Antibody Fv edits against a bacterial ribonuclease HI family protein

Target sequence: MKAFIDGASRGNPGPASTGVQLLDDSGAVLKEHGRTLGVQTNNVAEYEALLDALRLAKDLGATELLVHSDSLLLVKQVQGEYRVKNAGLALLKAKAAALIREFSVVKLVHVRRELNKDADRLANMALDGTPI

Starting design, numbered sequentially along each chain: VH: EVQLQESGPSLVKPSQTLSLTCSVTGDSLSIFEWSWIRKFPGNKLEYMGYIDFDGEAEYHPSLKSRISITRDTSKNQHYLQLSSVTTEDTATYYCANGNLKYWGEGTLVTVSA VL: DIVLTQSPATLSVTPGDSVSLSCRASQSIEPVIHWYQQKSHESPRLLIKYASIPESGIPSRFSGSGSGTDFTLSINSVETEDFGMYFCQQELDDPDTFGGGTKLEIK

In silico complex, binder last:
């Protein structure tokens, strides 16, 4: 299973949301999701999008997940290559670690923003009040 | 695999500057942030500080006035300097990566006249 | 600074005994606490991350638990290679801090 995630924040901090698209290995869309977060930073929104993707993928029965994110910071922090300097993000990273343990394999890869347009669209739809 | 090795003088006189080098070999491209930790006689561990991927250092408040952590990414080396040392700075000094998964072997530094 | 208090300071046990090592934090750090083992003349080894998640390759006899400010490292049926120092560490707030350690020794 593949995931594309995006966290959006209008103002950083500002009105924030998650966008998540789940795909099977053939590229067929399994699930599209968006969720508002209230006022949050972009980095909090990126972590919340990861949490949503992990929860949704588990609910669909996935044991292996490849997560695509355009946030290099998120990818590097979750992989343990960058330290988290903020207690709030440290707690979100801990929640991600607990969810990742429930899978056989979770890999995170950084992708360019232009390759993450569907997740970005879903995050903005959530902020605009557009039904998904 | 990643290997970390501390090097520097094992004996430093009081009031001098303690200087250590951490050398990284193996798959060093997977390590971007560097920590220094010391272990006192009596097995007490102290996190001294780290240097992040941007080259910005953060230090333990008790050491802030006399510690410096720097790097040379072209040599895969990180450096600890601790000025105005006393006998209470006698410890085994470790370098580690940012998440404290990979540790060097440690080097004992004795501060004595 | 977040103070971590480990108890007991020393545990003397016979191989095969089961033990629990305590770490208490001066404020809530759940679950951003990690456990390390350090044997004589060795570097620290990460055992448990985020209170309860074993690091890869750690024997199943090691487990972690706890909530809020109170955390426990459990070793089910201690083996001879388990003797040494055990430290907890918090990574929630800067600076990272370590507990004072528990020495696990043969009775």
């Amino acid at each position: 299973m593949k995931a594309f995630i995006d966290g959006a924040s209008r103002g950083n901090p500002g009105p924030a949301s998650t966008g998540v698209q789940l795909l099977d290995d053939s590229g067929a869309v399994l699930k599209e999701h968006g969720r508002t977060l209230g006022v949050q930073t972009n980095n909090v929104a990126e972590y919340e999008a990861l949490l949503d993707a992990l929860r949704l993928a588990k609910d669909l029965g996935a044991t292996e997940l490849l997560v695509h994110s355009d946030s290099l910071l998120l990818v590097k922090q979750v992989q343990g290559e960058y330290r988290v300097k903020n207690a709030g993000l440290a707690l979100l990273k801990a929640k991600a670690a607990a969810l990742i343990r429930e899978f056989s394999v979770v890999k995170l890869v950084h992708v360019r923003r232009e390759l993450n347009k569907d997740a970005d669209r879903l995050a903005n739809m959530a902020l605009d009040g557009t039904p998904i | 695999e990643v290997q970390l090795q501390e090097s520097g003088p094992s004996l430093v006189k009081p009031s001098q500057t303690l200087s250590l080098t951490c050398s990284v070999t193996g798959d060093s491209l997977s390590i971007f942030e560097w920590s220094w930790i010391r272990k006192f006689p009596g097995n007490k561990l102290e996190y001294m500080g780290y240097i992040d991927f941007d080259g910005e250092a953060e230090y333990h408040p008790s050491l802030k006035s006399r510690i410096s952590i720097t790097r040379d990414t072209s040599k895969n080396q990180h450096y600890l300097q601790l000025s105005s040392v006393t006998t209470e700075d006698t410890a085994t000094y470790y370098c580690a990566n940012g998440n404290l998964k990979y540790w060097g072997e440690g080097t004992l530094v004795t501060v004595s006249a | 600074d977040i103070v971590l208090t480990q108890s007991p300071a020393t545990l003397s046990v016979t191989p095969g005994d089961s033990v629990s090592l305590s770490c208490r934090a001066s404020q809530s750090i759940e679950p951003v606490i990690h456990w390390y083992q350090q044997k004589s003349h060795e570097s620290p080894r990460l055992l448990i991350k985020y209170a309860s998640i074993p690091e890869s390759g750690i024997p199943s006899r090691f487990s972690g638990s706890g909530s809020g400010t109170d955390f426990t490292l459990s070793i089910n049926s201690v083996e001879t290679e388990d003797f040494g120092m055990y430290f907890c560490q918090q990574e929630l707030d800067d600076p990272d801090t370590f507990g004072g350690g528990t020495k696990l020794e043969i009775k």

All structures here are predicted, and the binding outcomes are computed from their interfaces rather than measured.

1. Problem: Light-chain Pro31 in CDR-L1 rests on target Ala94, while Val32 grazes Ala90, Leu91 and Ala94. Predict the consequence of P31M/V32W for target engagement. Solution: Probably much weaker engagement. No reliable pose emerges. Two larger side chains may crowd this helical surface, though their effects cannot be separated.

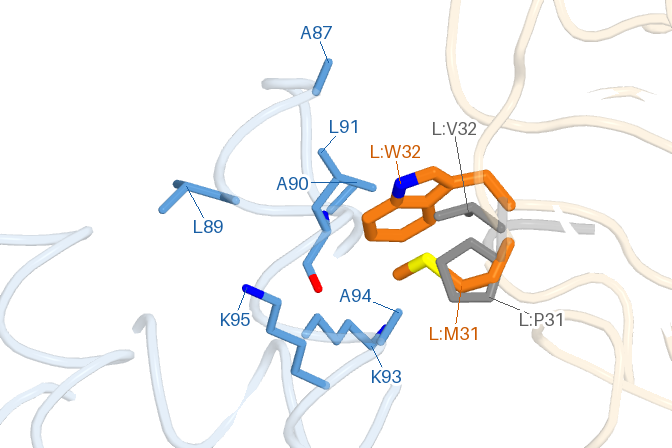
Light-chain P31M/V32W overlaid on the earlier pose near target Ala90, Leu91 and Ala94, with old side chains gray, new ones orange and target residues blue. These views use one predicted model apiece and draw its polar contacts as dashes; a bond that most other predictions lack is treated as absent in the text.

2. Problem: Heavy-chain Asp52 in CDR-H2 forms a salt bridge with target Lys85, and light-chain Leu92 in CDR-L3 contacts Ala87 and Leu91. Is D52H/L92I affinity-enhancing, affinity-reducing or affinity-neutral? Solution: Strongly affinity-reducing, by prediction. The model cannot place the binder confidently. Histidine removes the charge that pairs with Lys85, and isoleucine branches closer to the backbone, so either could be responsible.

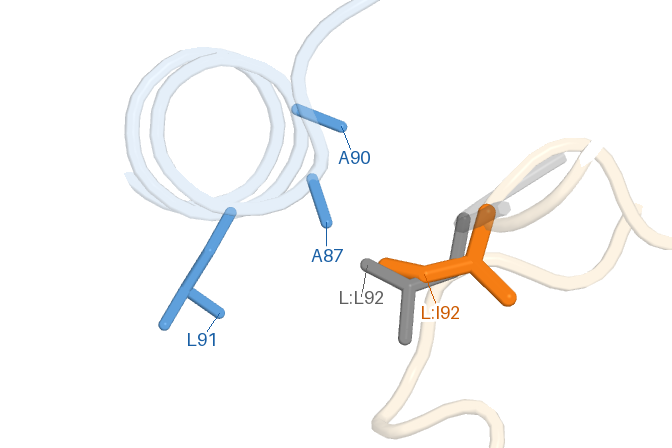
Light-chain L92I beside target Ala87, Ala90 and Leu91.

3. Problem: Does light-chain L92D, replacing the leucine against target Ala87 and Leu91, damage the interface? Solution: Yes, predicted binding suffers badly. The pose becomes uncertain, probably because a charged carboxylate is costly to bury against these hydrophobic side chains.

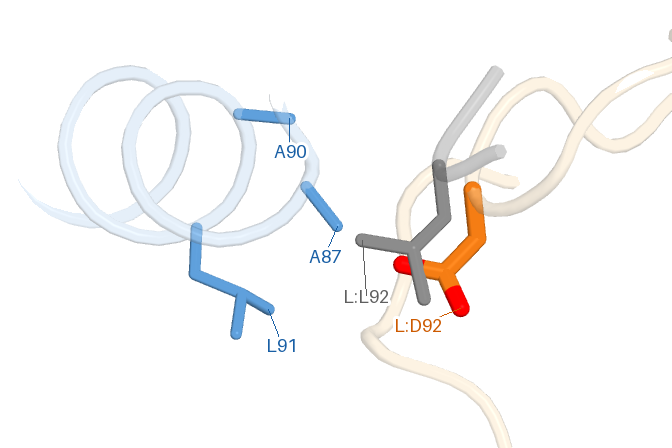
Light-chain L92D overlaid on the earlier pose near target Ala87, Ala90 and Leu91.

4. Problem: Heavy-chain Ser30 in CDR-H1 only brushes target Glu81. Should the S30L variant bind worse than the running best? Solution: Yes, it is predicted to be far worse. Leucine finds no lasting partner, although heavy-chain Tyr50 gains contact with target Lys85. These contacts do not explain so large a drop.

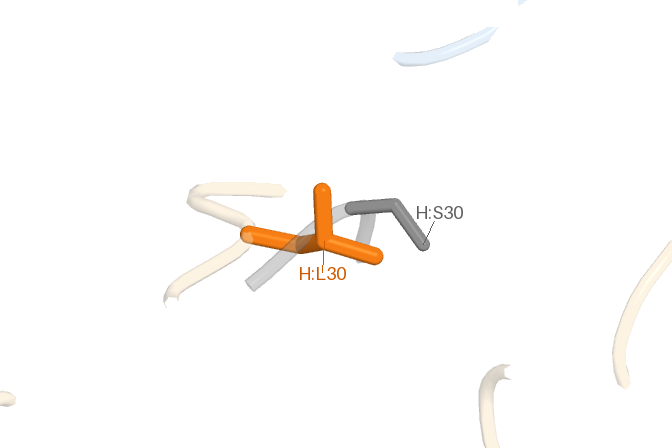
Heavy-chain S30L, with no target residue close enough to draw.

5. Problem: Heavy-chain Phe53 in CDR-H2 lies against target Leu73 and Tyr82. Does F53H tend to improve or spoil binding? Solution: It improves predicted binding and joins the running best. Histidine keeps Tyr82 but lets go of Leu73. A smaller, more polar ring may suit this loop, though the contacts alone do not show why.

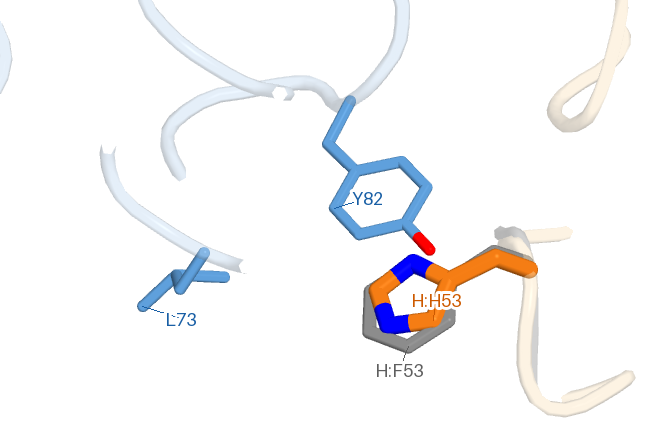
Heavy-chain F53H beside target Leu73 and Tyr82.

6. Problem: Heavy-chain Asn99 in CDR-H3 hydrogen-bonds to the backbone of target Gly80, and light-chain Tyr50 in CDR-L2 covers Lys93, Ala94 and Ala97. Would N99D/Y50F make the binder better? Solution: Probably not; it looks far worse. Asp99 touches Gly80 without the hydrogen bond, Phe50 keeps the same partners, and light-chain Val32 settles against Ala90. Either the new charge or the missing hydroxyl could be the cause.

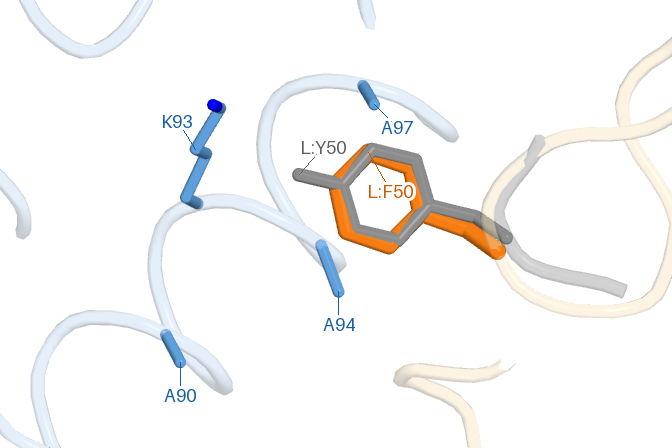
Light-chain Y50F beside target Lys93, Ala94 and Ala97.

7. Problem: Light-chain Pro31 sits against target Ala94. Predict the consequence of P31Y for engagement. Solution: Probably weaker engagement. Tyrosine keeps Ala94, reaches Lys95 and hydrogen-bonds to its backbone, while light-chain Glu30 meets target Leu91. The added contacts do not account for the decline, but compact, rigid proline may better preserve the shape of CDR-L1.

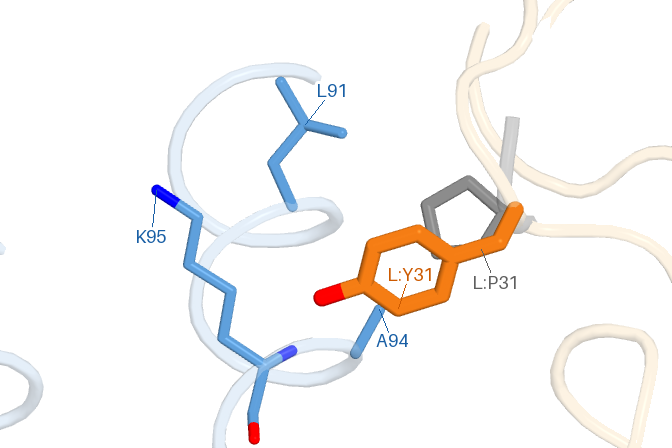
Light-chain P31Y beside target Leu91, Ala94 and Lys95.

8. Problem: Heavy-chain Asn99 touches target Gly80 and hydrogen-bonds to its backbone. Categorise N99S as affinity-enhancing, affinity-reducing or affinity-neutral. Solution: Affinity-reducing, in the model. Serine retains both interactions, so the hydrogen bond alone is evidently not enough. Asparagine's neutral amide may fit better than either a short hydroxyl or a carboxylate.

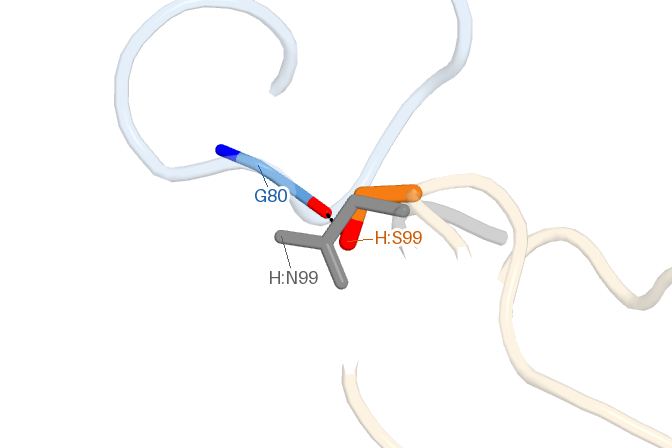
Heavy-chain N99S beside target Gly80.

9. Problem: Light-chain Ile53 in CDR-L2 contacts target Ala97 and Arg101, and light-chain Glu91 in CDR-L3 forms a salt bridge with Arg83. Does I53V/E91Y damage the interface? Solution: Yes, binding is expected to suffer severely. No dependable pose is found. Valine has less reach toward the helix and tyrosine puts bulk in place of Arg83's charged partner, so both are plausible causes.

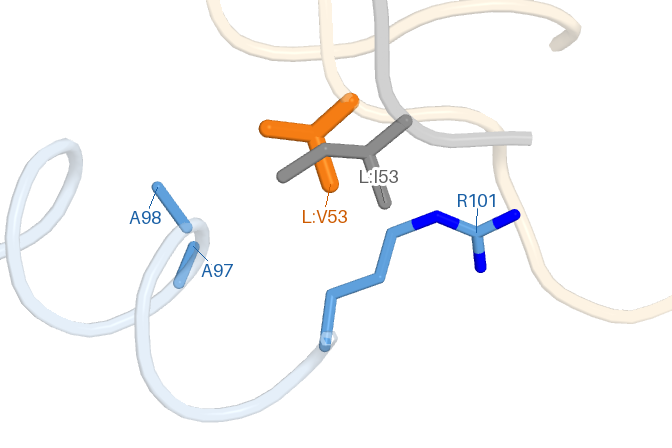
Light-chain I53V beside target Ala97, Ala98 and Arg101.

10. Problem: Heavy-chain Glu33 in CDR-H1 lies against target Tyr82 and hydrogen-bonds to the Arg83 backbone. Should the E33Y variant bind worse than the running best? Solution: Yes, it is predicted to be worse. Tyrosine spreads over Glu81, Tyr82 and Arg83 but loses the hydrogen bond. On the heavy chain, Phe32 also loses Tyr82, Gly98 its backbone bond to Arg83, and Asn99 its packing against Gly80. The ring may displace the target loop from its neighbours.

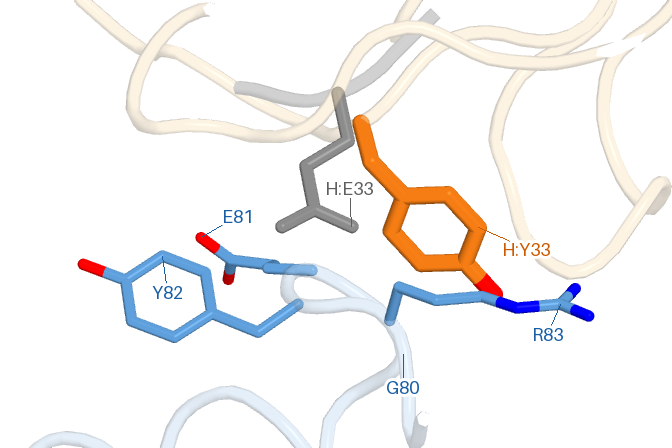
Heavy-chain E33Y beside target Gly80, Glu81, Tyr82 and Arg83.

11. Problem: Heavy-chain Gly98 in CDR-H3 hydrogen-bonds through its backbone to target Arg83, and light-chain Ile53 contacts Ala97 and Arg101. Does G98A/I53M tend to improve or spoil binding? Solution: It improves predicted binding, and both edits join the running best. Alanine trades the hydrogen bond for packing against Tyr82, and methionine adds target Ala98 to its partners. Heavy-chain framework Tyr47 now meets Arg83, while light-chain Tyr50 loses Lys93. The added nonpolar packing may help, but neither edit can be credited alone.

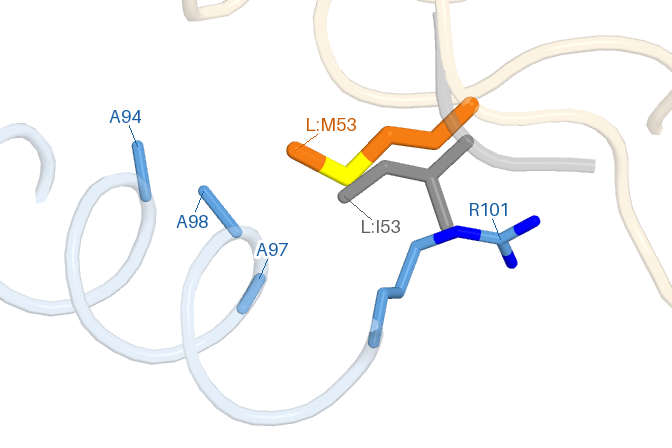
Light-chain I53M beside target Ala97, Ala98 and Arg101.

12. Problem: Heavy-chain Ile31 in CDR-H1 has no persistent target contact, and light-chain Tyr50 rests on target Ala94 and Ala97. Would I31L/Y50W make the binder better? Solution: Probably not; it looks worse. Leucine reaches Glu81 and tryptophan adds Lys93, so lost contacts are no explanation. The larger ring or a reshaped CDR-H1 might fit less well.

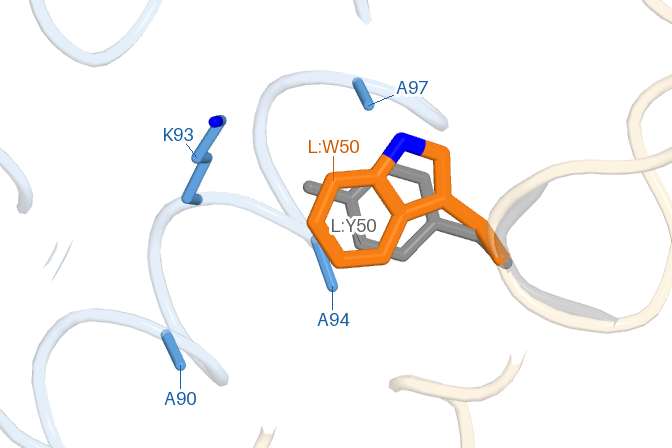
Light-chain Y50W beside target Lys93, Ala94 and Ala97.

13. Problem: Heavy-chain Glu33 contacts target Tyr82 and the Arg83 backbone. Predict the consequence of E33K for engagement. Solution: Probably far weaker engagement. The binder has no convincing pose. Lysine, like tyrosine, lacks the carboxylate that seems to hold this backbone, and it may also be repelled by Arg83.

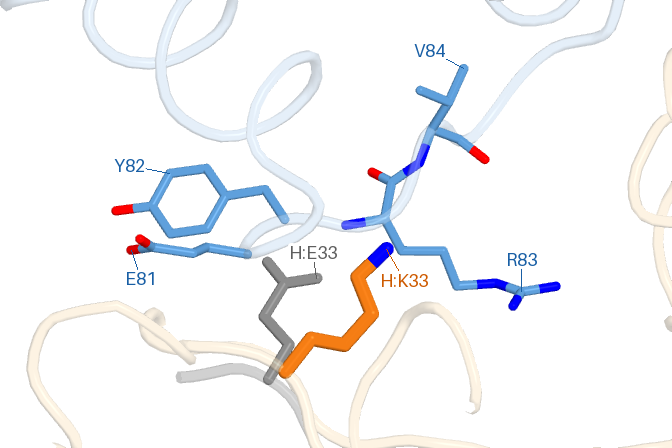
Heavy-chain E33K overlaid on the earlier pose near target Glu81, Tyr82 and Arg83.

14. Problem: Heavy-chain His53 touches target Tyr82, and light-chain Met53 spans Ala97, Ala98 and Arg101. Is H53L/M53Y affinity-enhancing, affinity-reducing or affinity-neutral? Solution: It is predicted to be strongly affinity-reducing. Leucine keeps Tyr82, the new tyrosine keeps Ala98 and Arg101 but loses Ala97, and heavy-chain Asp52 gains packing against Lys85. Losing histidine's polar ring or methionine's flexibility could each matter.

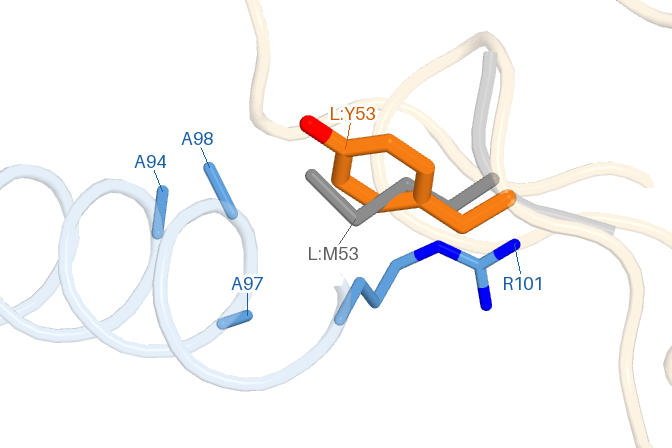
Light-chain M53Y beside target Ala97, Ala98 and Arg101.

15. Problem: Heavy-chain Glu33 contacts target Tyr82 and the Arg83 backbone, and light-chain Leu92 contacts Ala87 and Leu91. Does E33Y/L92V damage the interface? Solution: Yes, modelled binding suffers greatly. No trustworthy pose remains. E33Y alone was a milder setback in an earlier design, which suggests that the shorter valine adds to the cost by falling short of the helix.

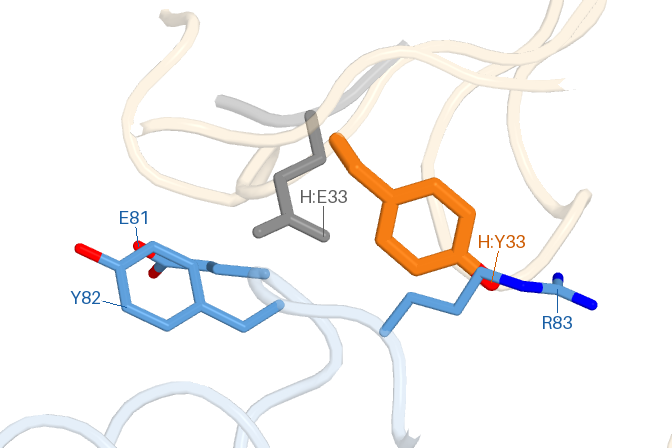
Heavy-chain E33Y overlaid on the earlier pose near target Glu81, Tyr82 and Arg83.

The overall best is variant 11, carrying heavy-chain F53H/G98A and light-chain I53M. It has a confidently modelled interface and is predicted to bind far better than the start.

Final design: VH: EVQLQESGPSLVKPSQTLSLTCSVTGDSLSIFEWSWIRKFPGNKLEYMGYIDHDGEAEYHPSLKSRISITRDTSKNQHYLQLSSVTTEDTATYYCANANLKYWGEGTLVTVSA VL: DIVLTQSPATLSVTPGDSVSLSCRASQSIEPVIHWYQQKSHESPRLLIKYASMPESGIPSRFSGSGSGTDFTLSINSVETEDFGMYFCQQELDDPDTFGGGTKLEIK

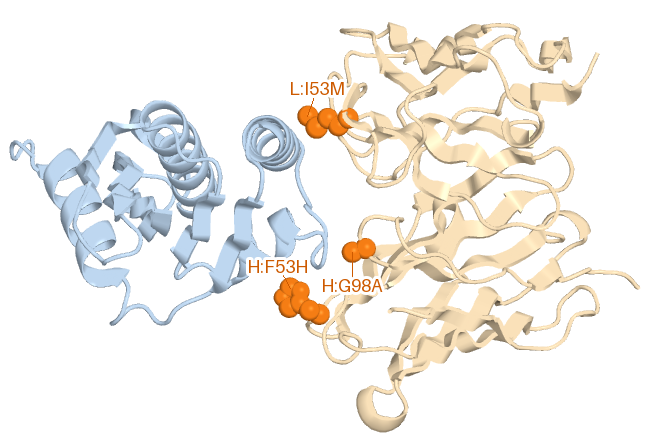
The final complex, with the target pale blue, the binder pale orange and side chains that differ from the start as orange spheres.

Along the target loop from Gly80 to Lys85, the predictions favor acidic partners and closely fitted side chains. Heavy-chain Glu33 holds the Arg83 backbone, while heavy-chain Tyr47 and Tyr50 and light-chain Asp94 and Asp96 surround that arginine. Heavy-chain Asp52 pairs with Lys85, and Asn99 is preferred against Gly80. Target Tyr82 is met by a small polar ring at heavy-chain 53 and a methyl group at heavy-chain 98.

Along the helical surface from Ala87 to Arg101, the predictions favor mostly nonpolar light-chain packing: Leu92 against Ala87 and Leu91, compact Pro31 against Ala94, Tyr50 over Ala94 and Ala97, and flexible Met53 across Ala97, Ala98 and Arg101. The preferences at light-chain 50 and 53 and heavy-chain 52 and 98 rest only on paired edits and are less certain.

The predictions argue against tyrosine or lysine at heavy-chain 33, leucine at heavy-chain 30, serine at heavy-chain 99, a large ring at light-chain 31 and a negative charge at light-chain 92. They also warn against adding bulk simply to touch more of the target, since variants with extra contacts often fare worse.